# Two-helix minibinder against an Spx/MgsR family protein

A tryptophan on a strand gives this site its character: a broad aromatic surface bordered by a leucine and a lysine on a neighbouring helix, by an aspartate in a loop, and by a run of threonines. The target is an Spx/MgsR family RNA polymerase-binding regulatory protein from Bacteria candidate phyla, and the sequence shown may be one domain of it. The binder is a 72-residue minibinder that meets the site with two helices. Every structure here, and every gain, loss or tie, is a computed estimate and not a measurement.

Target sequence: MTTTIYGIPNCQTVQKALKWLDNNNIAYTFWDYKKLGIDKSHLEKWCNMHTWQKVLNQSGMMWRKASPEAKEKVIDQASAIEYMITTPTSIKRPIIESDSKIVIGFNPESYATIFG

Starting binder sequence: SKEEKKDFLASQKMSLLKIVHEIIKALKKIVNKNFGGGEAKKLNKILSKIREAIFEIILKFFKGLRKIVDNQ

Computed backbone of the complex, before any changes:
């Protein structure tokens, strides 16, 4: 089993997820998508598994401050992915990818099911 | 074109970052299989430091290449 967790290291929710993984002795590798970026293939996989609406963080400050023109262009999966590639802080965090399973956000019940 | 060169550089940078990530992940898997918890934890920390060092080299290199393309 190989686990990658995607996010931004100074985010409180990401830190909670990392602490949960550590406390449960889950080996993982962290991908900082603000520093390193994220590619289309990962975003497509996540959006196909869940939906672009669940992957795009529309409740955060970045989205609220986005121009009306930028928001207007985000109408489907393809346009959401283009936006998230150029604005990685708009991606929900964390995202856990373990084998074929993808979990969005810090969800201890889902984590317990996947890793338990 | 300038835009095509920049797109190529961005694609190559991402490919290299992903390769490094996968190599380190594979090495951590070997460490976890062959060493006890305390030793594995120490070795995994070293591997994480190596990964970050390589990432910084790659990021700096491609920043330099993009700057050259910008000046063309």
């Amino acid at each position: 089993m190989t686990t990658t967790i995607y996010g931004i290291p100074n985010c409180q929710t990401v830190q909670k997820a990392l602490k949960w993984l550590d406390n449960n002795n889950i080996a993982y590798t962290f991908w900082d998508y603000k520093k390193l970026g994220i590619d289309k293939s990962h975003l497509e996989k996540w959006c196909n598994m869940h939906t672009w609406q669940k992957v795009l963080n529309q409740s955060g400050m970045m989205w609220r401050k986005a121009s009306p023109e930028a928001k207007e262009k985000v109408i489907d999966q393809a346009s959401a992915i283009e936006y998230m590639i150029t604005t990685p802080t708009s991606i929900k965090r964390p995202i856990i990818e373990s084998d074929s399973k993808i979990v969005i956000g810090f969800n201890p019940e889902s984590y317990a099911t996947i890793f338990g | 074109s300038k835009e095509e060169k920049k797109d190529f550089l961005a694609s190559q940078k991402m490919s290299l970052l992903k390769i490094v990530h996968e190599i380190i992940k594979a090495l951590k898997k070997i460490v976890n299989k062959n060493f006890g918890g305390g030793e594995a934890k120490k070795l995994n920390k070293i591997l994480s430091k190596i990964r970050e060092a390589i990432f910084e080299i790659i990021l700096k290199f491609f920043k330099g290449l993009r700057k050259i393309v910008d000046n063309q």

The tryptophan is W31 of the target, its helix neighbours are K35 and L36, the aspartate is D39, and the threonines are T2, T4 and T29. In the starting design, binder helix 1 brings M14 and H21 to W31, L17 to L36, K18 to D39 and K25 to T2. Helix 2 sets F55 on L36, pairs E52 and E56 with K35, and hydrogen-bonds the R51 side chain to the backbone of F30. Each variant below is built on the incumbent, the best design so far.

Variant 1. The mutation is F55->R, on helix 2 of the binder, where F55 packs against L36 of the target. With F55->R, the predicted hold of the binder on the target loosens severely, and the starting design stays the incumbent. The model no longer settles on a convincing placement. A likely reason is that arginine puts a positive charge where a nonpolar ring met a leucine, with K35, also positive, close by.

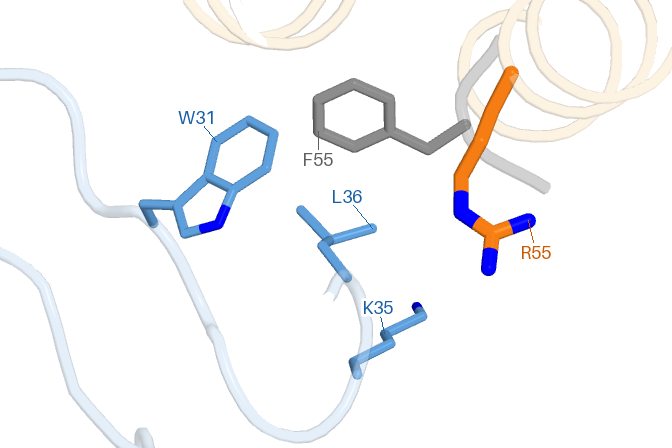
Close-up of F55->R with target residues W31, K35 and L36; the old side chain is gray, the new one orange and the target blue. In every panel, a dashed line is a polar contact in that particular model; the text follows the consensus of the predictions, so the two can differ.

Variant 2. The mutation is L17->M, on helix 1, where L17 also rests on target L36. Incorporating L17->M is predicted to reduce affinity by a wide margin, so the incumbent is kept. Again no trustworthy pose emerges. Methionine is nonpolar too, so polarity does not explain the drop, and the contacts offer no clear reason.

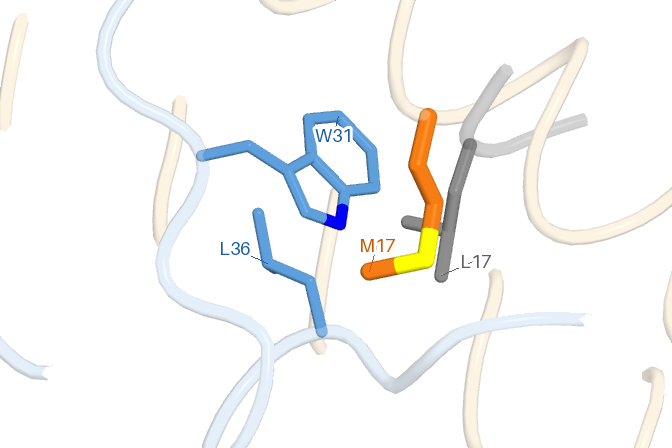
Close-up of L17->M with target residues W31 and L36.

Variant 3. The mutations are K18->I/K25->L, both on helix 1. K18 forms a salt bridge with D39 and also touches H42, while K25 packs on T2. In silico, the K18->I/K25->L variant's affinity improves over the incumbent, and both mutations are carried forward. I18 still packs on D39, without the salt bridge, and L25 moves to T29. Elsewhere K28 gains a hydrogen bond to T29, R51 packs on T29 and F55 reaches W31, while M14 lets go of W31. The added nonpolar contact may outweigh the lost charge pair, but the two mutations share the credit.

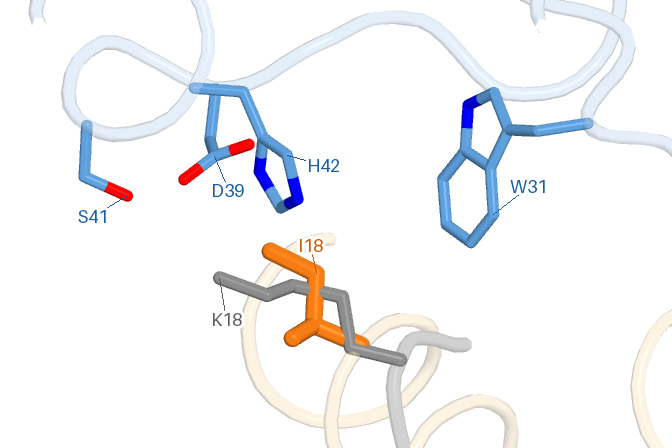
Close-up of K18->I with target residues W31, D39, S41 and H42.

Variant 4. The mutation is L25->K, which puts back the original lysine while keeping I18. L25 packs on T29. In silico, L25->K should lower affinity for the target, and the incumbent keeps L25. The lysine makes only slight contact with T2 and T4. Since only this position changes, leucine appears to be the better residue here in this background, probably because it offers T29 a nonpolar surface.

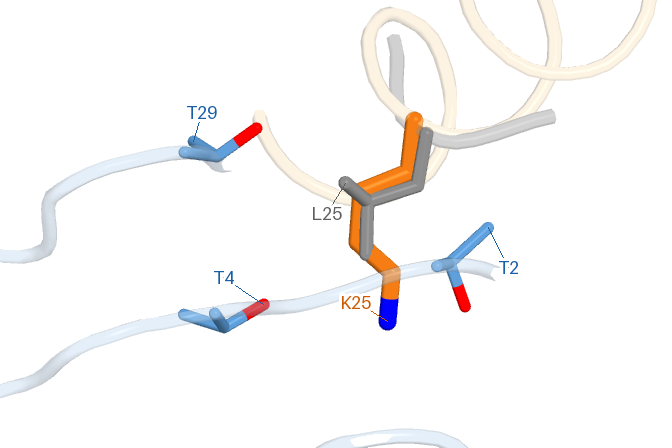
Close-up of L25->K with target residues T2, T4 and T29.

Variant 5. The mutations are L25->E/F55->W. L25 packs on T29, and F55 packs on W31 and L36. The L25->E/F55->W variant's predicted grip on the target is far looser than before, and neither mutation is kept. E25 packs on T2 and hydrogen-bonds to T29, and W55 still covers W31 and L36. R51 now hydrogen-bonds to T29 but gives up the F30 backbone, and K28 loses its bond to T29. The larger tryptophan may crowd the site, but the pair cannot be separated.

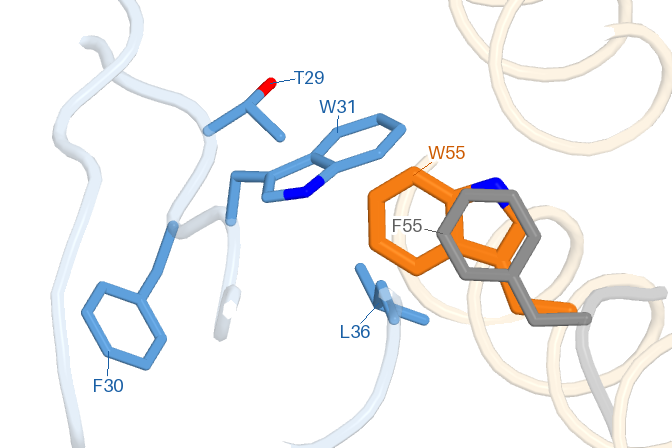
Close-up of F55->W with target residues T29, F30, W31 and L36.

Variant 6. The mutation is M14->E, near the start of the helix 1 contact surface, where M14 packs on G37, I38 and D39. Predicted binding of the target by this binder after M14->E deteriorates sharply, and M14 remains. No reliable pose is found. Glutamate would bring a negative charge close to D39, also negative, which probably repels it.

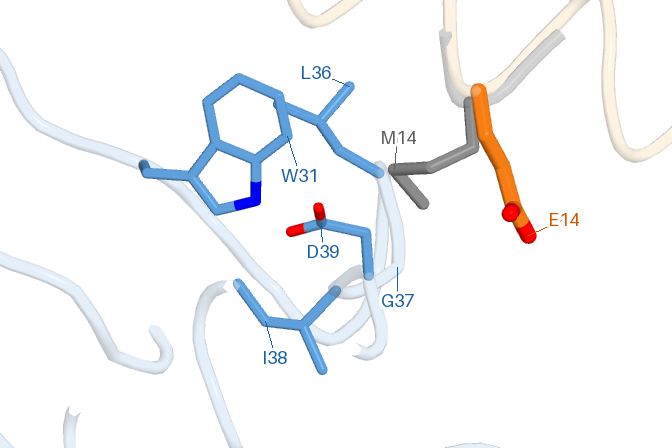
Close-up of M14->E with target residues W31, L36, G37, I38 and D39.

Variant 7. The mutation is R51->Q, on helix 2. R51 packs on T29, and its side chain hydrogen-bonds to the backbone of F30. With R51->Q, the predicted hold of the binder on the target is essentially unchanged, and the incumbent stays as it was. Q51 only grazes T29 and F30. The arginine's contacts therefore seem to add little overall.

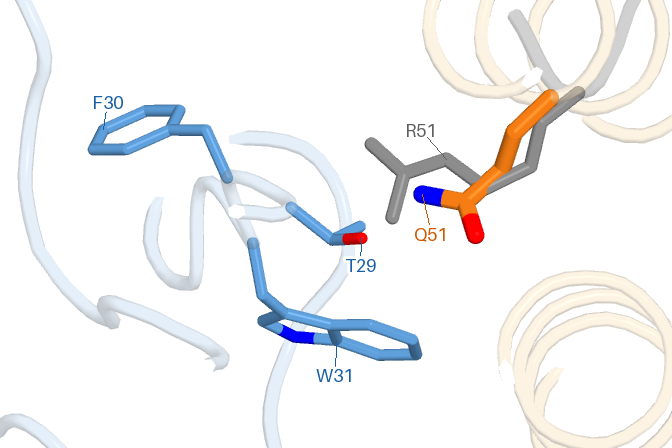
Close-up of R51->Q with target residues T29, F30 and W31.

Variant 8. The mutation is N32->Q, late in helix 1, where N32 has a glancing contact with M1 of the target. Incorporating N32->Q is predicted to boost affinity, and Q32 joins the incumbent. The new side chain lightly meets both M1 and A27. Glutamine is longer than asparagine, which may help it reach, but contacts this slight do not fully explain the gain.

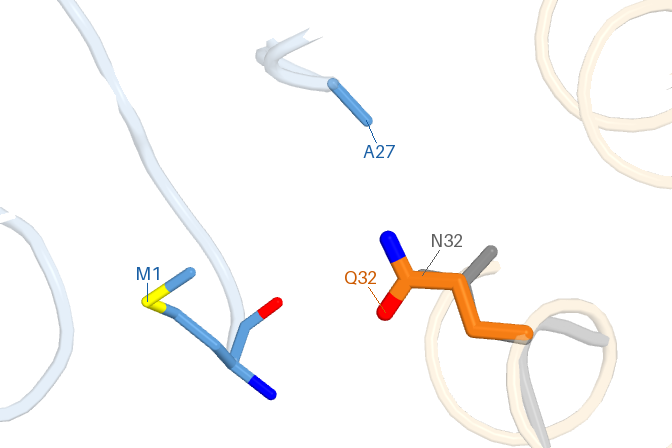
Close-up of N32->Q with target residues M1 and A27.

Variant 9. The mutations are K28->H/F55->W. K28 hydrogen-bonds to T29, and F55 packs on W31 and L36. In silico, the K28->H/F55->W variant's affinity declines steeply relative to the incumbent, which is retained. The model gives no dependable pose. W55 has now appeared in two losing pairs with different partners, which hints, without proving it, that the larger aromatic ring fits poorly.

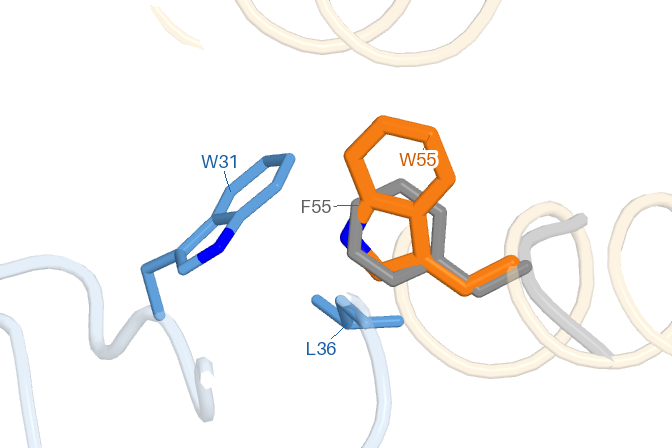
Close-up of F55->W with target residues W31 and L36, the variant laid onto the earlier design's pose.

Variant 10. The mutation is L25->K, tried again now that Q32 is in place. L25 packs on T29. In silico, L25->K should lower affinity for the target substantially, and L25 stays. K25 has only passing contact with T2, T4 and T29. Loss of the nonpolar contact with T29 is again the likely cause, though the contacts do not show why the drop is larger than in variant 4.

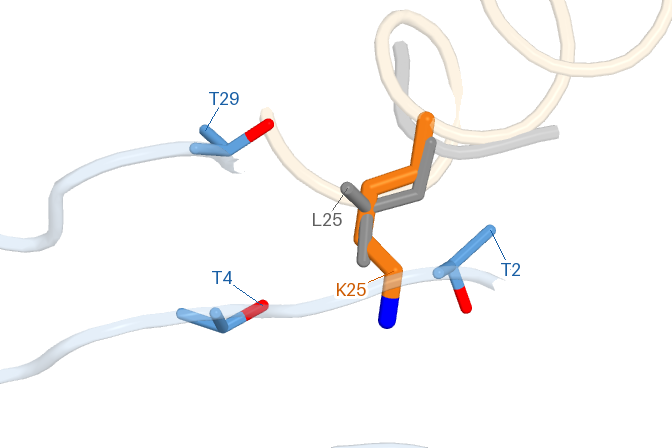
Close-up of L25->K with target residues T2, T4 and T29.

Variant 11. The mutations are I18->L/F55->Y. I18 packs on D39, and F55 packs on W31 and L36. The I18->L/F55->Y variant's predicted grip on the target is much looser than before, and the incumbent is unchanged. L18 reaches W31 as well as D39, but Y55 keeps L36 and loses W31. The polar hydroxyl of tyrosine may be unwelcome beside these nonpolar surfaces, though I18->L could also contribute.

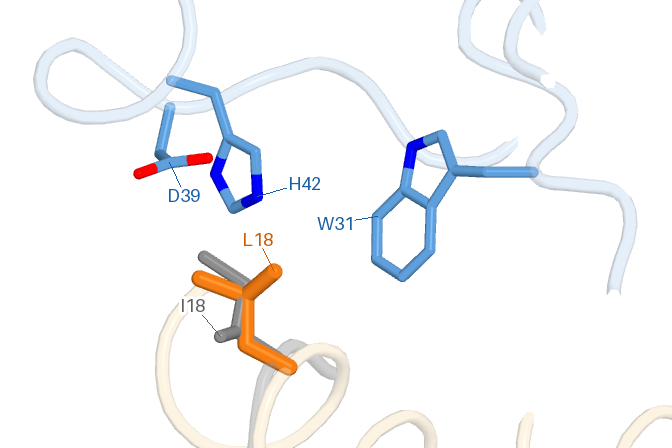
Close-up of I18->L with target residues W31, D39 and H42.

Variant 12. The mutation is E56->R, on helix 2, where E56 forms a salt bridge with K35 of the target. Predicted binding of the target by this binder after E56->R remains comparable, and E56 is kept. R56 finds no lasting partner on the target, as expected for a positive side chain near a lysine. The salt bridge therefore seems to be worth little on balance.

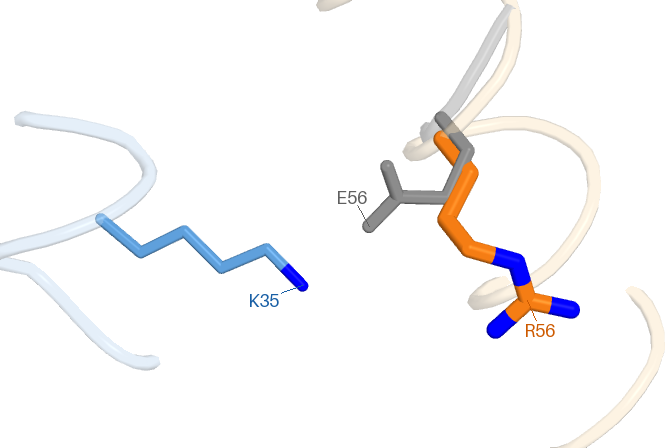
Close-up of E56->R with target residue K35.

Variant 13. The mutation is R51->L, at the position visited in variant 7. R51 packs on T29 and bonds through its side chain to the backbone of F30. With R51->L, the predicted hold of the binder on the target tightens, and L51 enters the incumbent. L51 keeps the T29 contact without the hydrogen bond. L25 shifts from T29 to T2, H21 stops packing on T29, Q32 packs on M1, and the S48 side chain bonds to the backbone of Y28. A nonpolar side chain probably pays less than arginine to leave water.

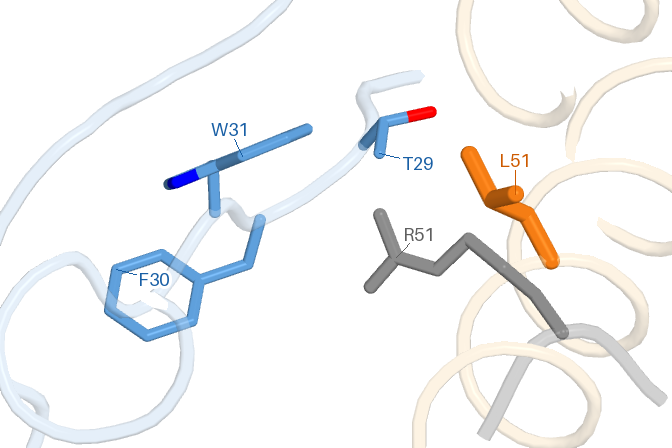
Close-up of R51->L with target residues T29, F30 and W31.

Variant 14. The mutations are L17->Q/L25->D/E52->A. L17 packs on W31 and L36, L25 packs on T2, and E52 has no steady contact with the target. Incorporating L17->Q/L25->D/E52->A is predicted to reduce affinity heavily, and none of the three is adopted. No credible pose results. Polar glutamine in place of L17 is a plausible culprit, but the three mutations are not separated.

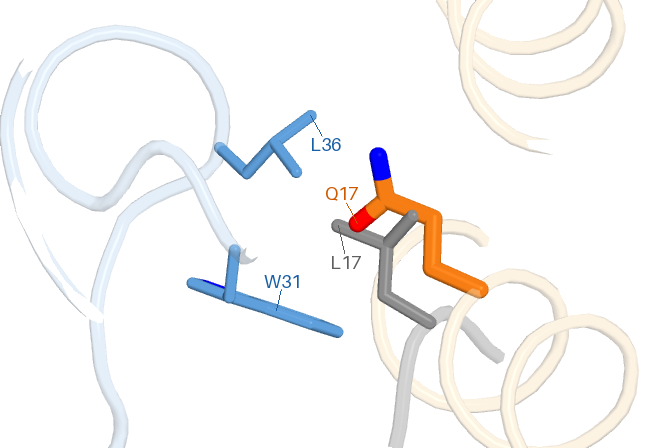
Close-up of L17->Q with target residues W31 and L36.

Variant 15. The mutations are I18->K/Q32->N, which return two positions to their original residues. I18 packs on D39. Q32 packs on M1 and bonds through its side chain to the M1 backbone. In silico, the I18->K/Q32->N variant's affinity is on par with the incumbent, which stays. K18 regains the salt bridge with D39, touches H42 and hydrogen-bonds to S41, while N32 keeps only the bond to the M1 backbone. M14 returns to W31, K41 hydrogen-bonds to N25 and N44 packs on A27. The recovered charge pairing may simply balance the losses.

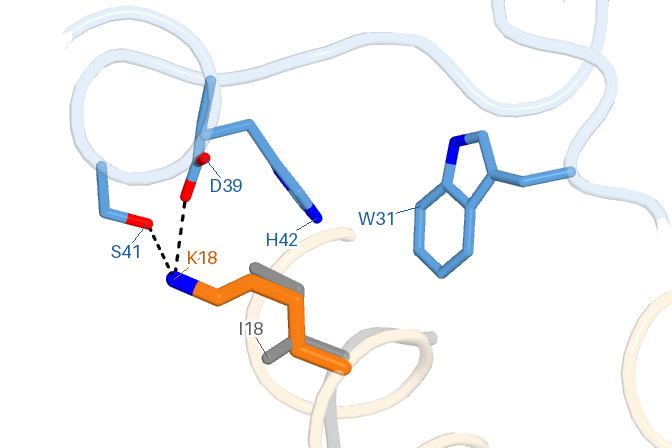
Close-up of I18->K with target residues W31, D39, S41 and H42.

Variant 16. The mutation is L25->K once more, now alongside L51. L25 packs on T2. In silico, L25->K should lower affinity for the target, and the incumbent holds. K25 hydrogen-bonds to T4 and packs on T29, M14 regains W31 and H21 packs on T29. In exchange, H21 loses its bond to T4, Q32 loses the M1 backbone, and K28 trades T29 for the backbone of Y28. The contacts are mixed and do not settle the reason.

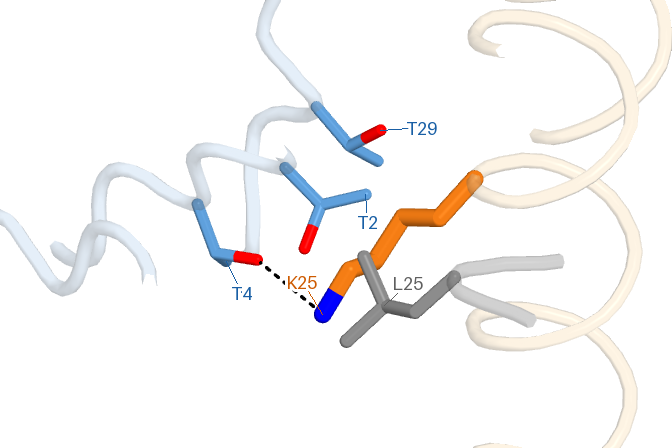
Close-up of L25->K with target residues T2, T4 and T29.

Variant 17. The mutations are L25->K/K28->N/A40->K. L25 packs on T2, K28 packs on T2 and hydrogen-bonds to T29, and A40 has no steady contact. The L25->K/K28->N/A40->K variant's predicted grip on the target is tighter than before, and all three mutations are carried forward. K25 packs on T2, N28 skims T29, and K40 stays free of lasting contact. M14 returns to W31, H21 both packs on and hydrogen-bonds to T29, and Q32 no longer packs on M1. Compared with variant 16, the benefit must involve K28->N, A40->K or both. Removing a positive charge near K25 is one possible reason.

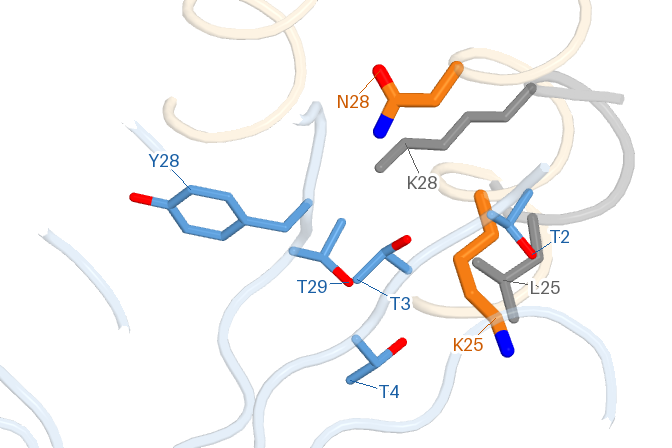
Close-up of L25->K/K28->N with target residues T2, T3, T4, Y28 and T29.

Variant 18. The mutation is Q32->V. Q32 bonds through its side chain to the M1 backbone. Predicted binding of the target by this binder after Q32->V remains comparable, and Q32 is retained. V32 just brushes A27. K40 and N44 gain side-chain bonds to the backbones of N25 and Y28, while K41 loses N25. Those gains may offset the lost bond at M1.

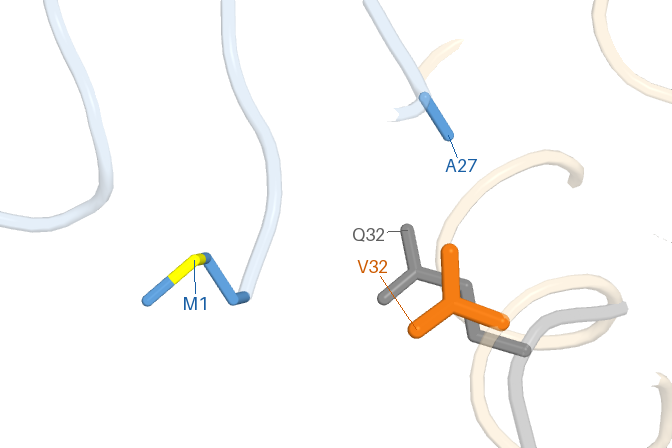
Close-up of Q32->V with target residues M1 and A27.

The overall best is variant 17. Relative to the starting design it carries K18->I, K28->N, N32->Q, A40->K and R51->L, with K25 back to its original lysine. Its affinity is predicted to be far better than the start's.

Final binder sequence: SKEEKKDFLASQKMSLLIIVHEIIKALNKIVQKNFGGGEKKKLNKILSKILEAIFEIILKFFKGLRKIVDNQ

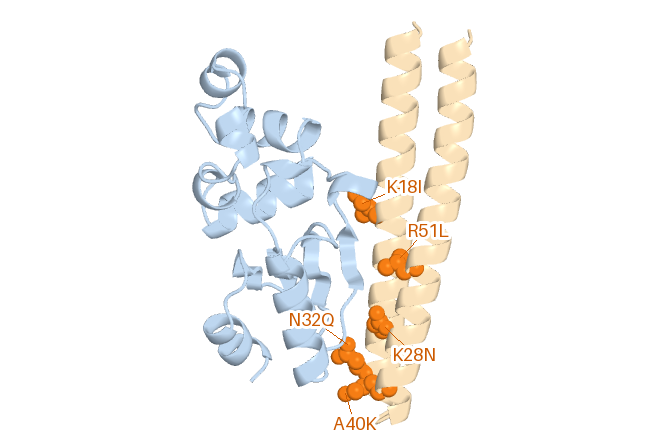
The whole final complex, with the target pale blue, the binder pale orange and the side chains that differ from the start as orange spheres.

What this target wants from a binder

The predictions favor a nonpolar core facing W31 and L36 of the target. Binder positions 14, 17 and 55 carry it, as methionine, leucine and phenylalanine. Charge is the thing to avoid there: M14->E and F55->R each fail heavily on their own. Position 17 is demanding even among nonpolar residues, since methionine alone also fails. Tryptophan and tyrosine at 55 appear only in losing combinations, so the case against them is suggestive.

Around T29, leucine at 51 is favored over arginine, while glutamine merely matches arginine. Position 25 depends on its surroundings: lysine loses to leucine whenever it is swapped alone, yet is accepted together with K28->N and A40->K. H21, which meets T4, T29 and W31 in the final model, is never varied, so its importance is untested.

The edges are more forgiving. E56 can lose its salt bridge with K35 at no predicted cost. At 18, isoleucine and lysine both appear workable beside D39, though neither is tested there alone. At 32, glutamine improves on asparagine in one background, but valine does as well as glutamine later. The predictions therefore favor securing the nonpolar core first, and treating salt bridges and hydrogen bonds at the rim as adjustable.